Sequence changes in a nanobody directed at a DUF1987 domain-containing protein

The target was a DUF1987 domain-containing protein from Bacteroidota, and the binder was a nanobody of 113 residues. In both chains, residues were numbered sequentially along the sequence shown.

Target sequence: MMDNIIISPNKSTFGIHFNFEKGLLEFSGTSYPDNAADFFEPLCDWVKKLIVNSKKGITVNFKINYFNTSSSKYIFLILELLSTYYKTNSNLVINWYFFDGEEDMLEAWKEIVDELSLPYNIILQ

Starting nanobody sequence: QVQLQESGGGLVQAGGSLRLSCAASGNIVSRGAMGWYRQAPGKEREFVAAILRYGITVYADSVKGRFTISRDNAKNTVYLQMNSLKPEDTAVYYCASGINNYWGQGTQVTVSS

Co-folded model of the target and the binder:
Amino acid sequence: MMDNIIISPNKSTFGIHFNFEKGLLEFSGTSYPDNAADFFEPLCDWVKKLIVNSKKGITVNFKINYFNTSSSKYIFLILELLSTYYKTNSNLVINWYFFDGEEDMLEAWKEIVDELSLPYNIILQ
Amino acid sequence: QVQLQESGGGLVQAGGSLRLSCAASGNIVSRGAMGWYRQAPGKEREFVAAILRYGITVYADSVKGRFTISRDNAKNTVYLQMNSLKPEDTAVYYCASGINNYWGQGTQVTVSS
Repeated sequence: MMDNIIISPNKSTFGIHFNFEKGLLEFSGTSYPDNAADFFEPLCDWVKKLIVNSKKGITVNFKINYFNTSSSKYIFLILELLSTYYKTNSNLVINWYFFDGEEDMLEAWKEIVDELSLPYNIILQ
Repeated sequence: QVQLQESGGGLVQAGGSLRLSCAASGNIVSRGAMGWYRQAPGKEREFVAAILRYGITVYADSVKGRFTISRDNAKNTVYLQMNSLKPEDTAVYYCASGINNYWGQGTQVTVSS
């Protein structure tokens, strides 16, 4: 069984709540880490295991205020992994929690999910 | 519109090897994920392997260590090297793109015992 990941948000890195039994991927807060690879690569490895092993469905919650260019690369990577899952598993729910004044971040994120042909919901806060 | 064409399938003895190729008619292979999927008779299509935009690879547990996905961006082609083949690897193998969700027509792989 895979261990869950729980990382508290801080000023420069996302809060993370990954739960295998629930099929939950949750991102919160702000990301502009000095070393994006060190932060994101373990998360990507966890998601790889999830998409290969999960048959219960996956829910992804983006409660994000800001992400920089280096973080955007890893958000794309994680969404790419989810797109490979989606090709054979229709039970995928992707939510973006929109906070007023964050139009630019939403548009950047939408460009990624649209390119990957992934379904998503915008949840107004 | 991009077309994906698989090749390299065939009949092979258990323990043998095959190399599948997937040629794309457009510049899609370097731009996003490319993957291999397979479908055995009477079964649902299942994931085999993927190579992501920046070179990260993912494998189904049943093929890890035996199959290797790779690509050649200059040739707009993705490959699946299949070693130590087993009868349970018998299926139609499909190439697919993550960008714009294109699928190939499939190539038959048959592994005899």

The structures and the changes in binding described here were all predicted by computer; none was measured in the laboratory. The modelled site lay mainly on helices of the target. It combined a greasy patch (Phe76, Leu77 and Leu81) with lysines (Lys48, Lys73 and Lys87), acids (Glu80 and Glu115) and small polar residues such as Thr84 and Thr88. In the starting nanobody, CDR2 covered the greasy patch through Leu52 and Arg53, and its Ile56 and Val58 lay against the target's Lys48. CDR3 gathered around the target's Lys87, to which Ser97 bonded through its backbone and Asn101 through its side chain. Each mutant below was compared with the parent sequence, meaning the best design up to that point.

Following Asn101Leu, predicted binding to the target was reduced, and the parent sequence was kept. Residue 101 sits in CDR3, where the parent's Asn side chain hydrogen-bonded to the target's Lys87. The model did not settle on a placement for Leu101. A likely reason is that the Leu side chain, being nonpolar, could not replace that hydrogen bond.

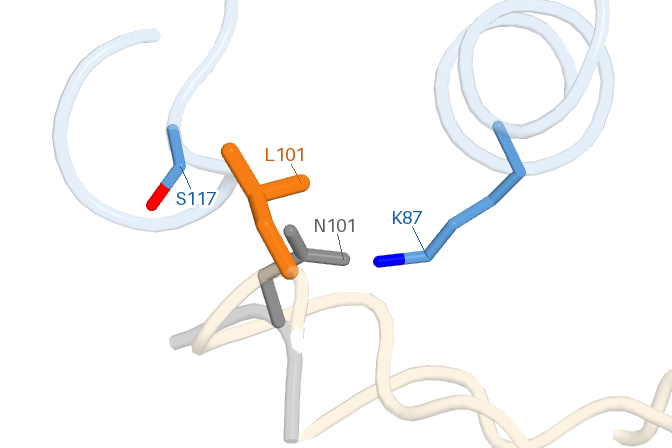
Close-up of Asn101Leu, with the old side chain in gray, the new one in orange, and the target's Lys87 and Ser117 in blue. Dashes in these pictures mark polar contacts in a single prediction; the text follows the consensus of the predictions, so the two can differ.

All told, the Asn101Tyr variant was predicted to bind the target far more weakly, and the parent sequence stood. The swap again replaced the Asn that hydrogen-bonded to the target's Lys87, and the position of Tyr101 could not be modelled with confidence. Tyr can form hydrogen bonds, so lost polarity alone would not explain this result. Its much larger side chain may have been poorly suited to a place that held a compact polar residue.

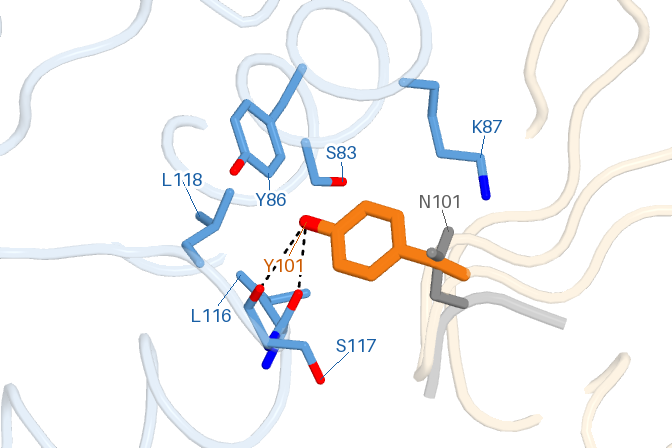
Close-up of Asn101Tyr, with the target's Ser83, Tyr86, Lys87, Leu116, Ser117 and Leu118.

Here Arg31His+Leu52Phe+Tyr54Phe+Ile99Val was examined. Binding to the target was predicted to be greatly diminished by it, and the mutant was not carried forward. In the parent sequence, Arg31 in CDR1 made only slight contact with the target's Phe76 and Glu115. In CDR2, Leu52 lay against Leu77, Glu80 and Leu81, and Tyr54 against Lys73, while Ile99 in CDR3 touched Glu115. None of the four new side chains was placed reliably. The swaps were made together, so the loss could not be assigned to any one of them.

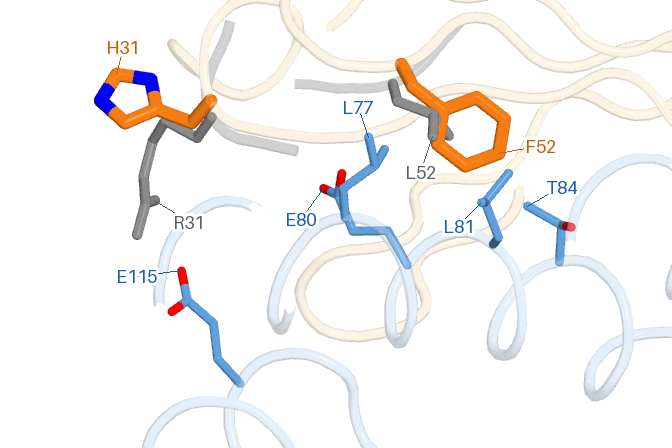
Close-up of Leu52Phe and Arg31His, with the target's Leu77, Glu80, Leu81, Thr84 and Glu115.

Following Gly98Glu, predicted binding to the target was enhanced, and this mutant became the parent sequence. Gly98, in CDR3, had only grazed the target's Lys87, Glu115 and Leu116. Glu98 lay against Ser83 and Lys87 and hydrogen-bonded to Thr84. The binder's Phe47 also gained contact with Thr84, and the backbone of Ile99 bonded to Ser117, although Ala96 lost its contact with Lys87 and Ile99 its contact with Glu115. The gain may have come from placing an acidic side chain beside a target lysine.

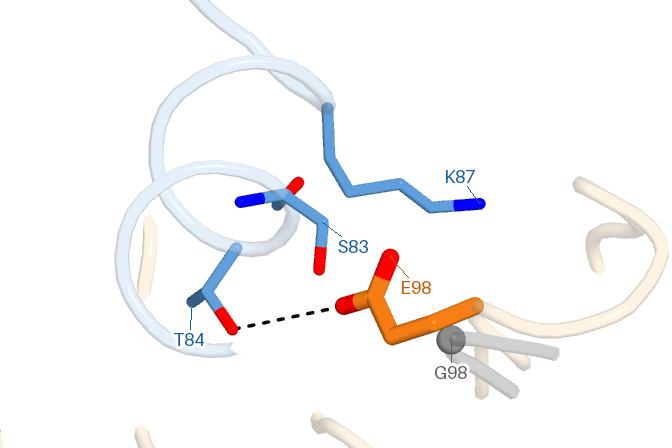
Close-up of Gly98Glu, with the target's Ser83, Thr84 and Lys87.

All told, the Leu52Ile variant was predicted to bind the target about as well as the parent sequence, which was retained. In CDR2, Leu52 had covered the target's Leu77, Glu80 and Leu81; Ile52 kept the last two and lost Leu77. Both side chains are nonpolar and of equal size, which probably explains why the swap mattered so little.

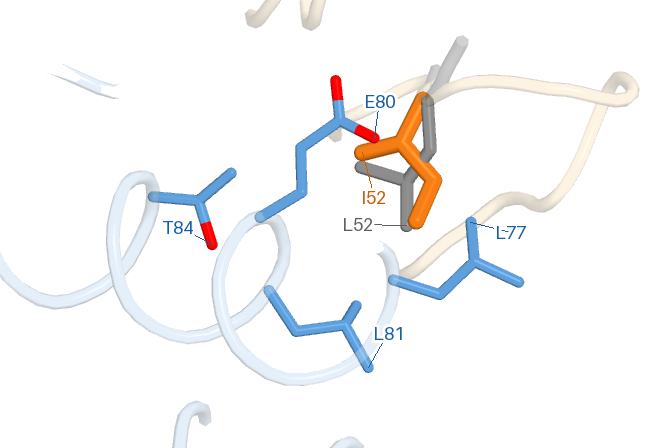
Close-up of Leu52Ile, with the target's Leu77, Glu80, Leu81 and Thr84.

Here Ala33Trp was examined. Binding to the target was predicted to be enhanced by it, and the mutant became the new parent sequence, with Glu98 still present. Ala33, in CDR1, had touched the target's Glu80 and bonded to it through its backbone. Trp33 exchanged this for a hydrogen bond to Ser83 and contact with Ser83, Thr84 and Lys87. Elsewhere, Ala96 regained Lys87, the backbone of Asn100 bonded to Lys87, and Trp103 reached Thr88, while Phe47 lost Thr84, Glu98 lost Ser83 and Ile99 lost its bond to Ser117. The large aromatic side chain probably helped by covering more of the target than Ala could.

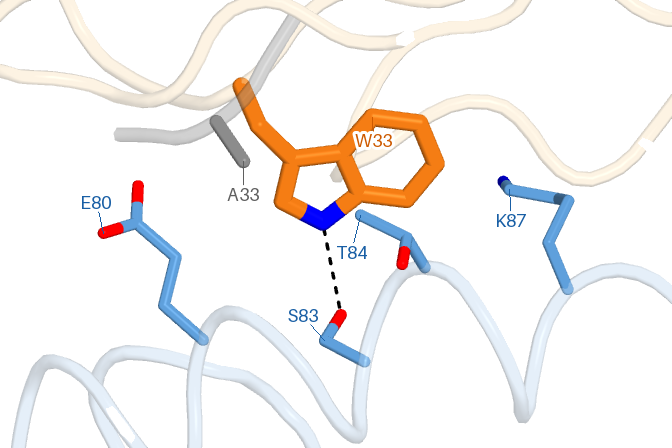
Close-up of Ala33Trp, with the target's Glu80, Ser83, Thr84 and Lys87.

Following Leu52Arg, predicted binding to the target was greatly reduced, and the swap was dropped. Leu52 had rested against the target's Glu80 and Leu81, and no dependable position emerged for Arg52. Although Glu80 could in principle attract an Arg, the charged side chain was probably a poor match for the greasy surface that Leu and Ile had both suited.

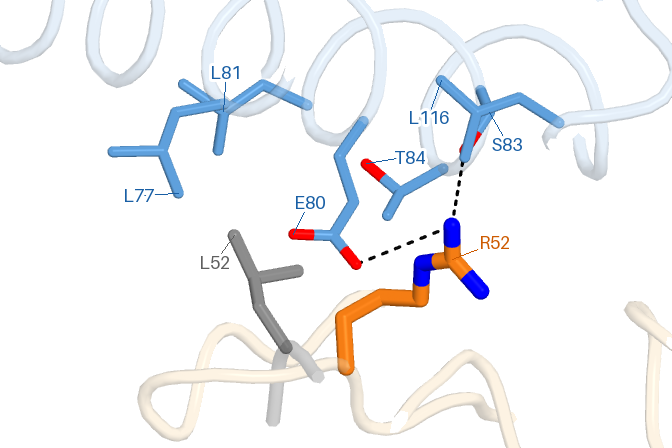
Close-up of Leu52Arg, with the target's Leu77, Glu80, Leu81, Ser83, Thr84 and Leu116.

All told, the Trp33Ala+Ile56Leu+Glu98Gly+Asn100Arg variant was predicted to bind the target more weakly, and the parent sequence remained in place. Ala33 recovered its backbone bond to the target's Glu80 but gave up every Trp33 contact with Ser83, Thr84 and Lys87. Leu56, in CDR2, touched Lys48 as well as Leu77, and Gly98 made only marginal contacts. The backbone of residue 100 bonded to Glu115 instead of Lys87. The binder's Arg31 gained a salt bridge with Glu115, while Arg53 lost its own. Because Ala33Trp had been favorable alone, its reversal may have contributed, but the shares of the four swaps were not separated.

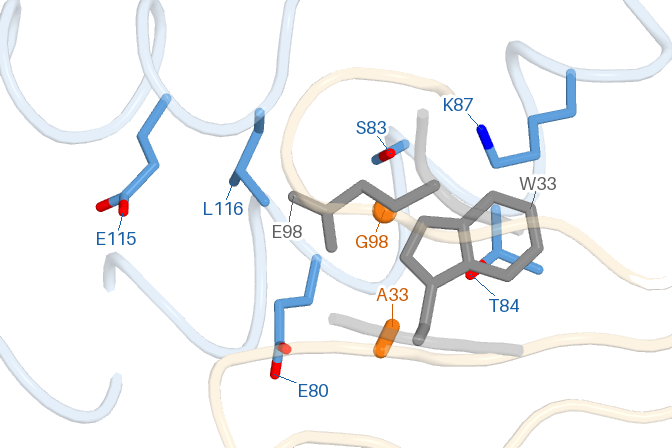
Close-up of Trp33Ala and Glu98Gly, with the target's Glu80, Ser83, Thr84, Lys87, Glu115 and Leu116.

Here Asn100Lys was examined. Binding to the target was predicted to be essentially unaffected by it, and the parent sequence was kept. In CDR3, Asn100 had bonded to the target's Lys87 through its backbone, whereas the Lys100 side chain hydrogen-bonded to Tyr86 and lay against it. The backbones of Ile99 and Tyr102 took up bonds to Lys87. These gains probably offset the lost bond.

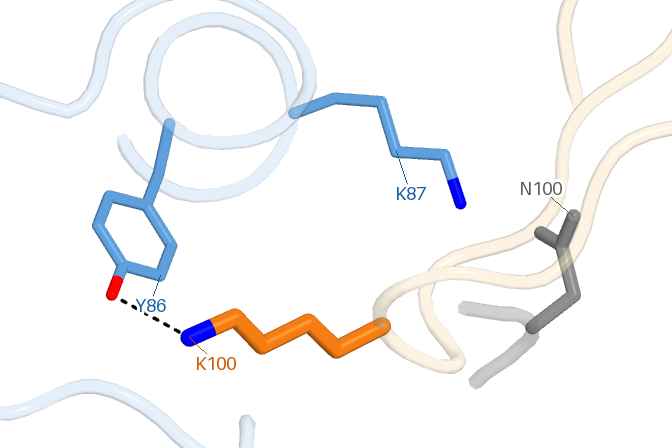
Close-up of Asn100Lys, with the old binder laid onto the new pose and the target's Tyr86 and Lys87 shown.

Following Arg53His+Val58Arg+Ser97His+Ile99Leu, predicted binding to the target was greatly reduced, and none of these swaps was carried forward. In the parent sequence, Arg53 in CDR2 lay on the target's Phe76, bonded to Glu80 through its backbone and formed a salt bridge with Glu115. Val58 rested on Lys48, Ser97 bonded to Lys87 through its backbone, and Ile99 had no steady contact. All four replacements were left without a trustworthy position. Bringing Arg58 near the target's Lys48 may have set like charges against each other, but the mutant did not show which swap did the damage.

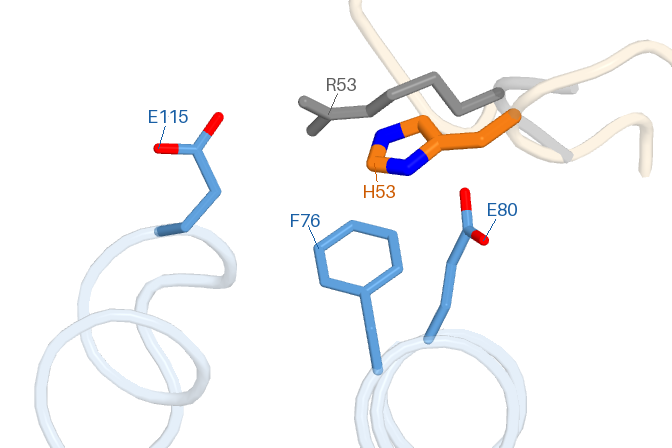
Close-up of Arg53His, with the variant laid onto the earlier design's pose and the target's Phe76, Glu80 and Glu115 shown.

All told, the Ile56Asp+Tyr59Phe+Glu98Gly+Asn100Lys variant was predicted to bind the target more strongly, and it became the parent sequence. In CDR2, Ile56 had touched the target's Leu77, whereas Asp56 formed a salt bridge with Lys48. Residue 59 stayed at the margin, near Val52, before and after. Glu98 had sat close to the like-charged Glu80, and Gly98 removed that charge. Lys100 now only skimmed Glu115 and Ser117. Trp33 gained a backbone bond to Glu80, while Arg53 lost its salt bridge with Glu115 and Ala96 its contact with Lys87. The opposite charges of Asp56 and Lys48 offer a plausible reason for the gain, but the swaps came together and none can be credited alone.

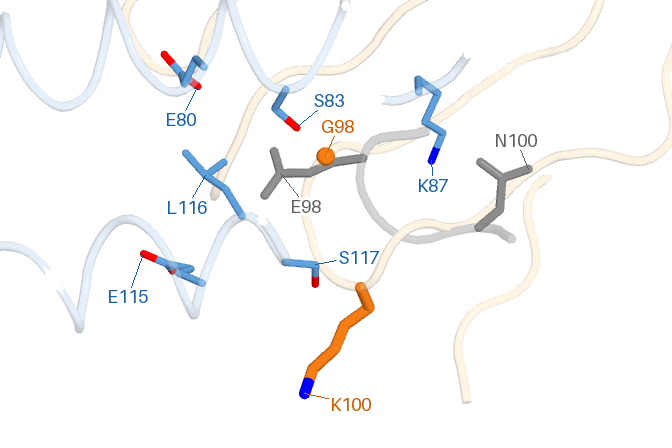
Close-up of Glu98Gly and Asn100Lys, with the target's Glu80, Ser83, Lys87, Glu115, Leu116 and Ser117.

Here Gly98Ile was examined. Binding to the target was predicted to be greatly diminished by it, and the parent sequence was retained. Ile98 made new contact with the target's Ser83 and Thr84, but Trp33 lost its hydrogen bond to Ser83, its contact with that residue and its backbone bond to Glu80. In exchange, the Trp33 side chain bonded to Glu80 and touched Phe76 and Glu115. A bulky nonpolar side chain beside polar Ser83 and Thr84 was probably a poor match.

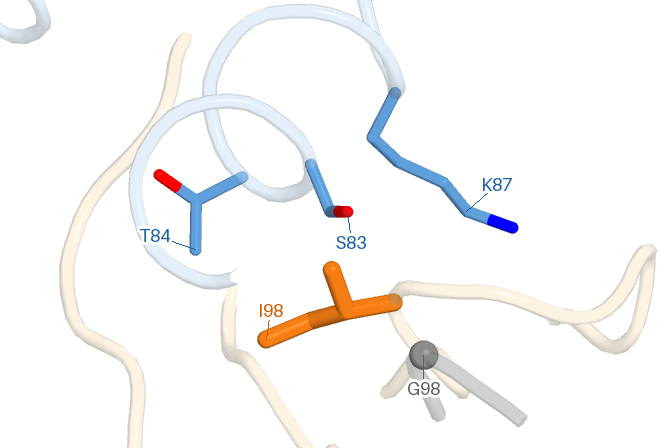
Close-up of Gly98Ile, with the target's Ser83, Thr84 and Lys87.

Following Gly98Val, predicted binding to the target was again greatly reduced, and the swap was not kept. Val98 touched the target's Ser83 and Thr84, and Trp33 lost the same contacts with Ser83 and Glu80 as in the Ile98 mutant. New contacts, including a salt bridge from Arg53 to Glu115 and a hydrogen bond from the binder's Asp61 to the target's Asn53, did not make up for this. The smaller Val was still nonpolar, so the same mismatch may have applied.

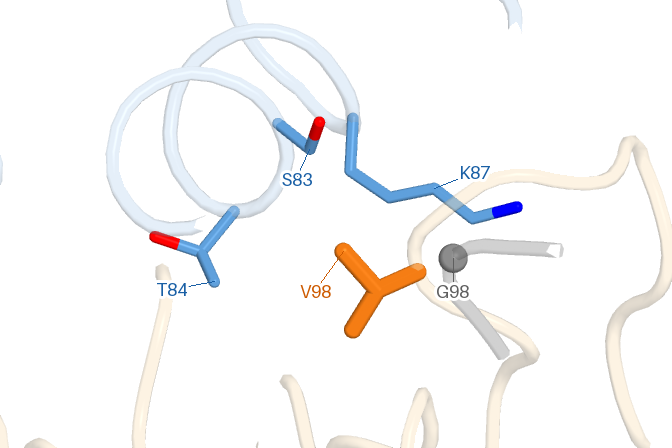
Close-up of Gly98Val, with the target's Ser83, Thr84 and Lys87.

All told, the Ser97Asn variant was predicted to bind the target much as the parent sequence did, and the parent was kept. Residue 97, in CDR3, bonded to the target's Lys87 through its backbone before and after the swap, which probably explains why the change of side chain counted for little. Elsewhere, Arg53 gained a salt bridge with Glu115, and Ile99 and Lys100 gained bonds to Lys87 and Tyr86, while Arg45, Phe47 and Ile99 lost contacts with Thr88, Thr84 and Glu115.

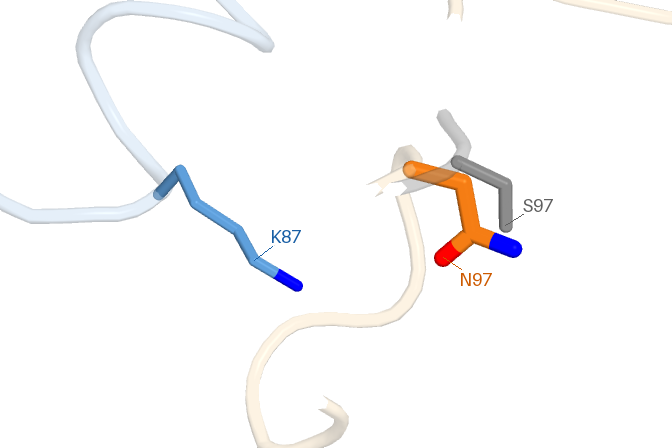
Close-up of Ser97Asn, with the target's Lys87.

Here Gly98Ser was examined. Binding to the target was predicted to be largely unaffected by it, and the parent sequence stayed as it was. Like Gly98, Ser98 only brushed the target, near Ser83, Leu116 and Ser117. Arg53 gained a salt bridge with Glu115 and Ala96 regained Lys87, while Ile99 lost Glu115. Ser is small and polar, which may be why it was tolerated where Ile and Val were not.

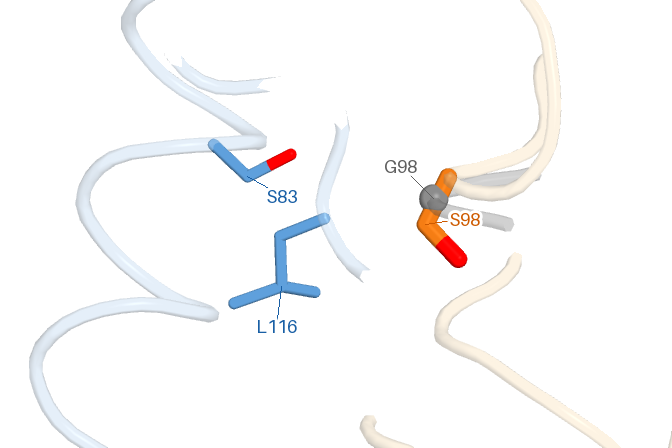
Close-up of Gly98Ser, with the target's Ser83 and Leu116.

Following Phe59Trp, predicted binding to the target was practically unaltered, and the parent sequence was retained. Both side chains, in CDR2, came only marginally near the target's Val52. With so little contact at stake, the larger aromatic ring probably had little to act on.

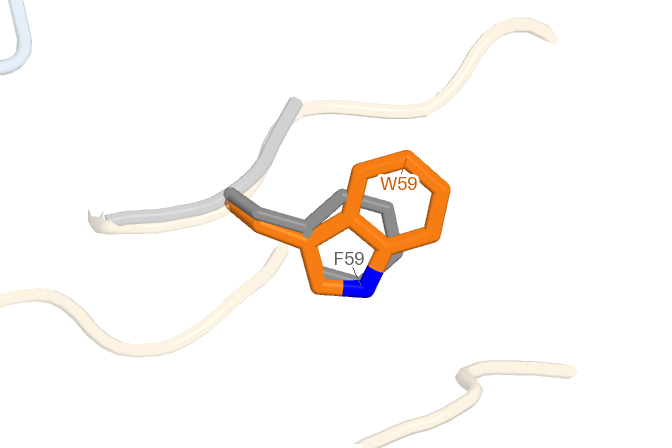
Close-up of Phe59Trp, where no target residue was close enough to be drawn.

All told, the Ile99Leu variant was predicted to bind the target no differently to any meaningful degree, and the parent sequence was left unchanged. In CDR3, Ile99 and Leu99 both lay against the target's Glu115. The two side chains are equal in size and similarly nonpolar, which fits the small effect.

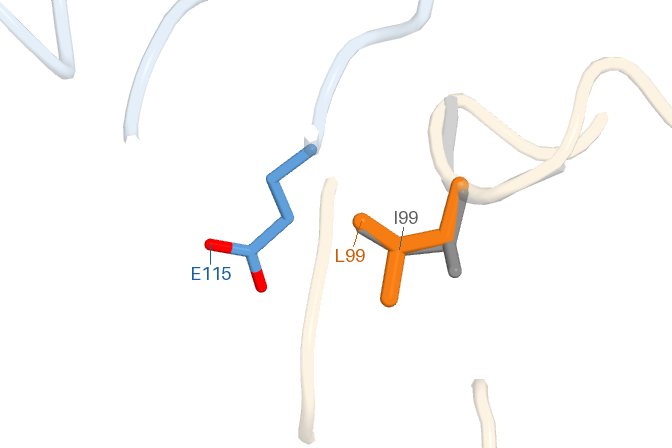
Close-up of Ile99Leu, with the target's Glu115.

The best design overall was therefore the mutant that introduced Asp56, Phe59, Gly98 and Lys100 alongside the earlier Trp33. Relative to the starting nanobody it carried Ala33Trp, Ile56Asp, Tyr59Phe and Asn100Lys, with residue 98 back to the original Gly. It was predicted to bind the target far more strongly than the starting nanobody did.

Final nanobody sequence: QVQLQESGGGLVQAGGSLRLSCAASGNIVSRGWMGWYRQAPGKEREFVAAILRYGDTVFADSVKGRFTISRDNAKNTVYLQMNSLKPEDTAVYYCASGIKNYWGQGTQVTVSS

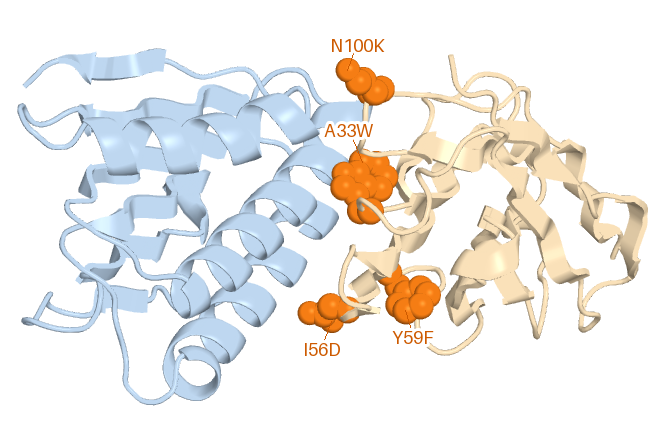
The whole final complex, with the target in pale blue, the binder in pale orange, and the side chains that differ from the start as orange spheres.

Taken together, the predictions favored a binder that met each part of this target with matching chemistry. At position 33, a large aromatic side chain was favored over Ala, reaching the target's Ser83, Thr84 and Lys87. At position 52, facing Leu77, Glu80 and Leu81, Leu and Ile served equally well and Arg was strongly disfavored; Phe was tried only within a failed combination. Position 101 called for the compact, polar Asn beside Lys87, not Leu or Tyr. An acid at position 56 was a promising partner for Lys48, although it was never tested alone.

Position 98 depended on its surroundings. Glu helped while residue 33 was Ala, yet the best design had Gly98 beside Trp33. In that setting Ser was tolerated, whereas Ile and Val were best avoided. Position 97 appeared to work through its backbone and accepted Ser or Asn, position 99 accepted Ile or Leu, and position 59 had little influence as Phe or Trp. Arg53, which lay on Phe76 and bonded to Glu80 through its backbone, and Val58, which rested on Lys48, were changed only in a combination that failed badly. Keeping both is the cautious choice, though their individual importance remains unproven.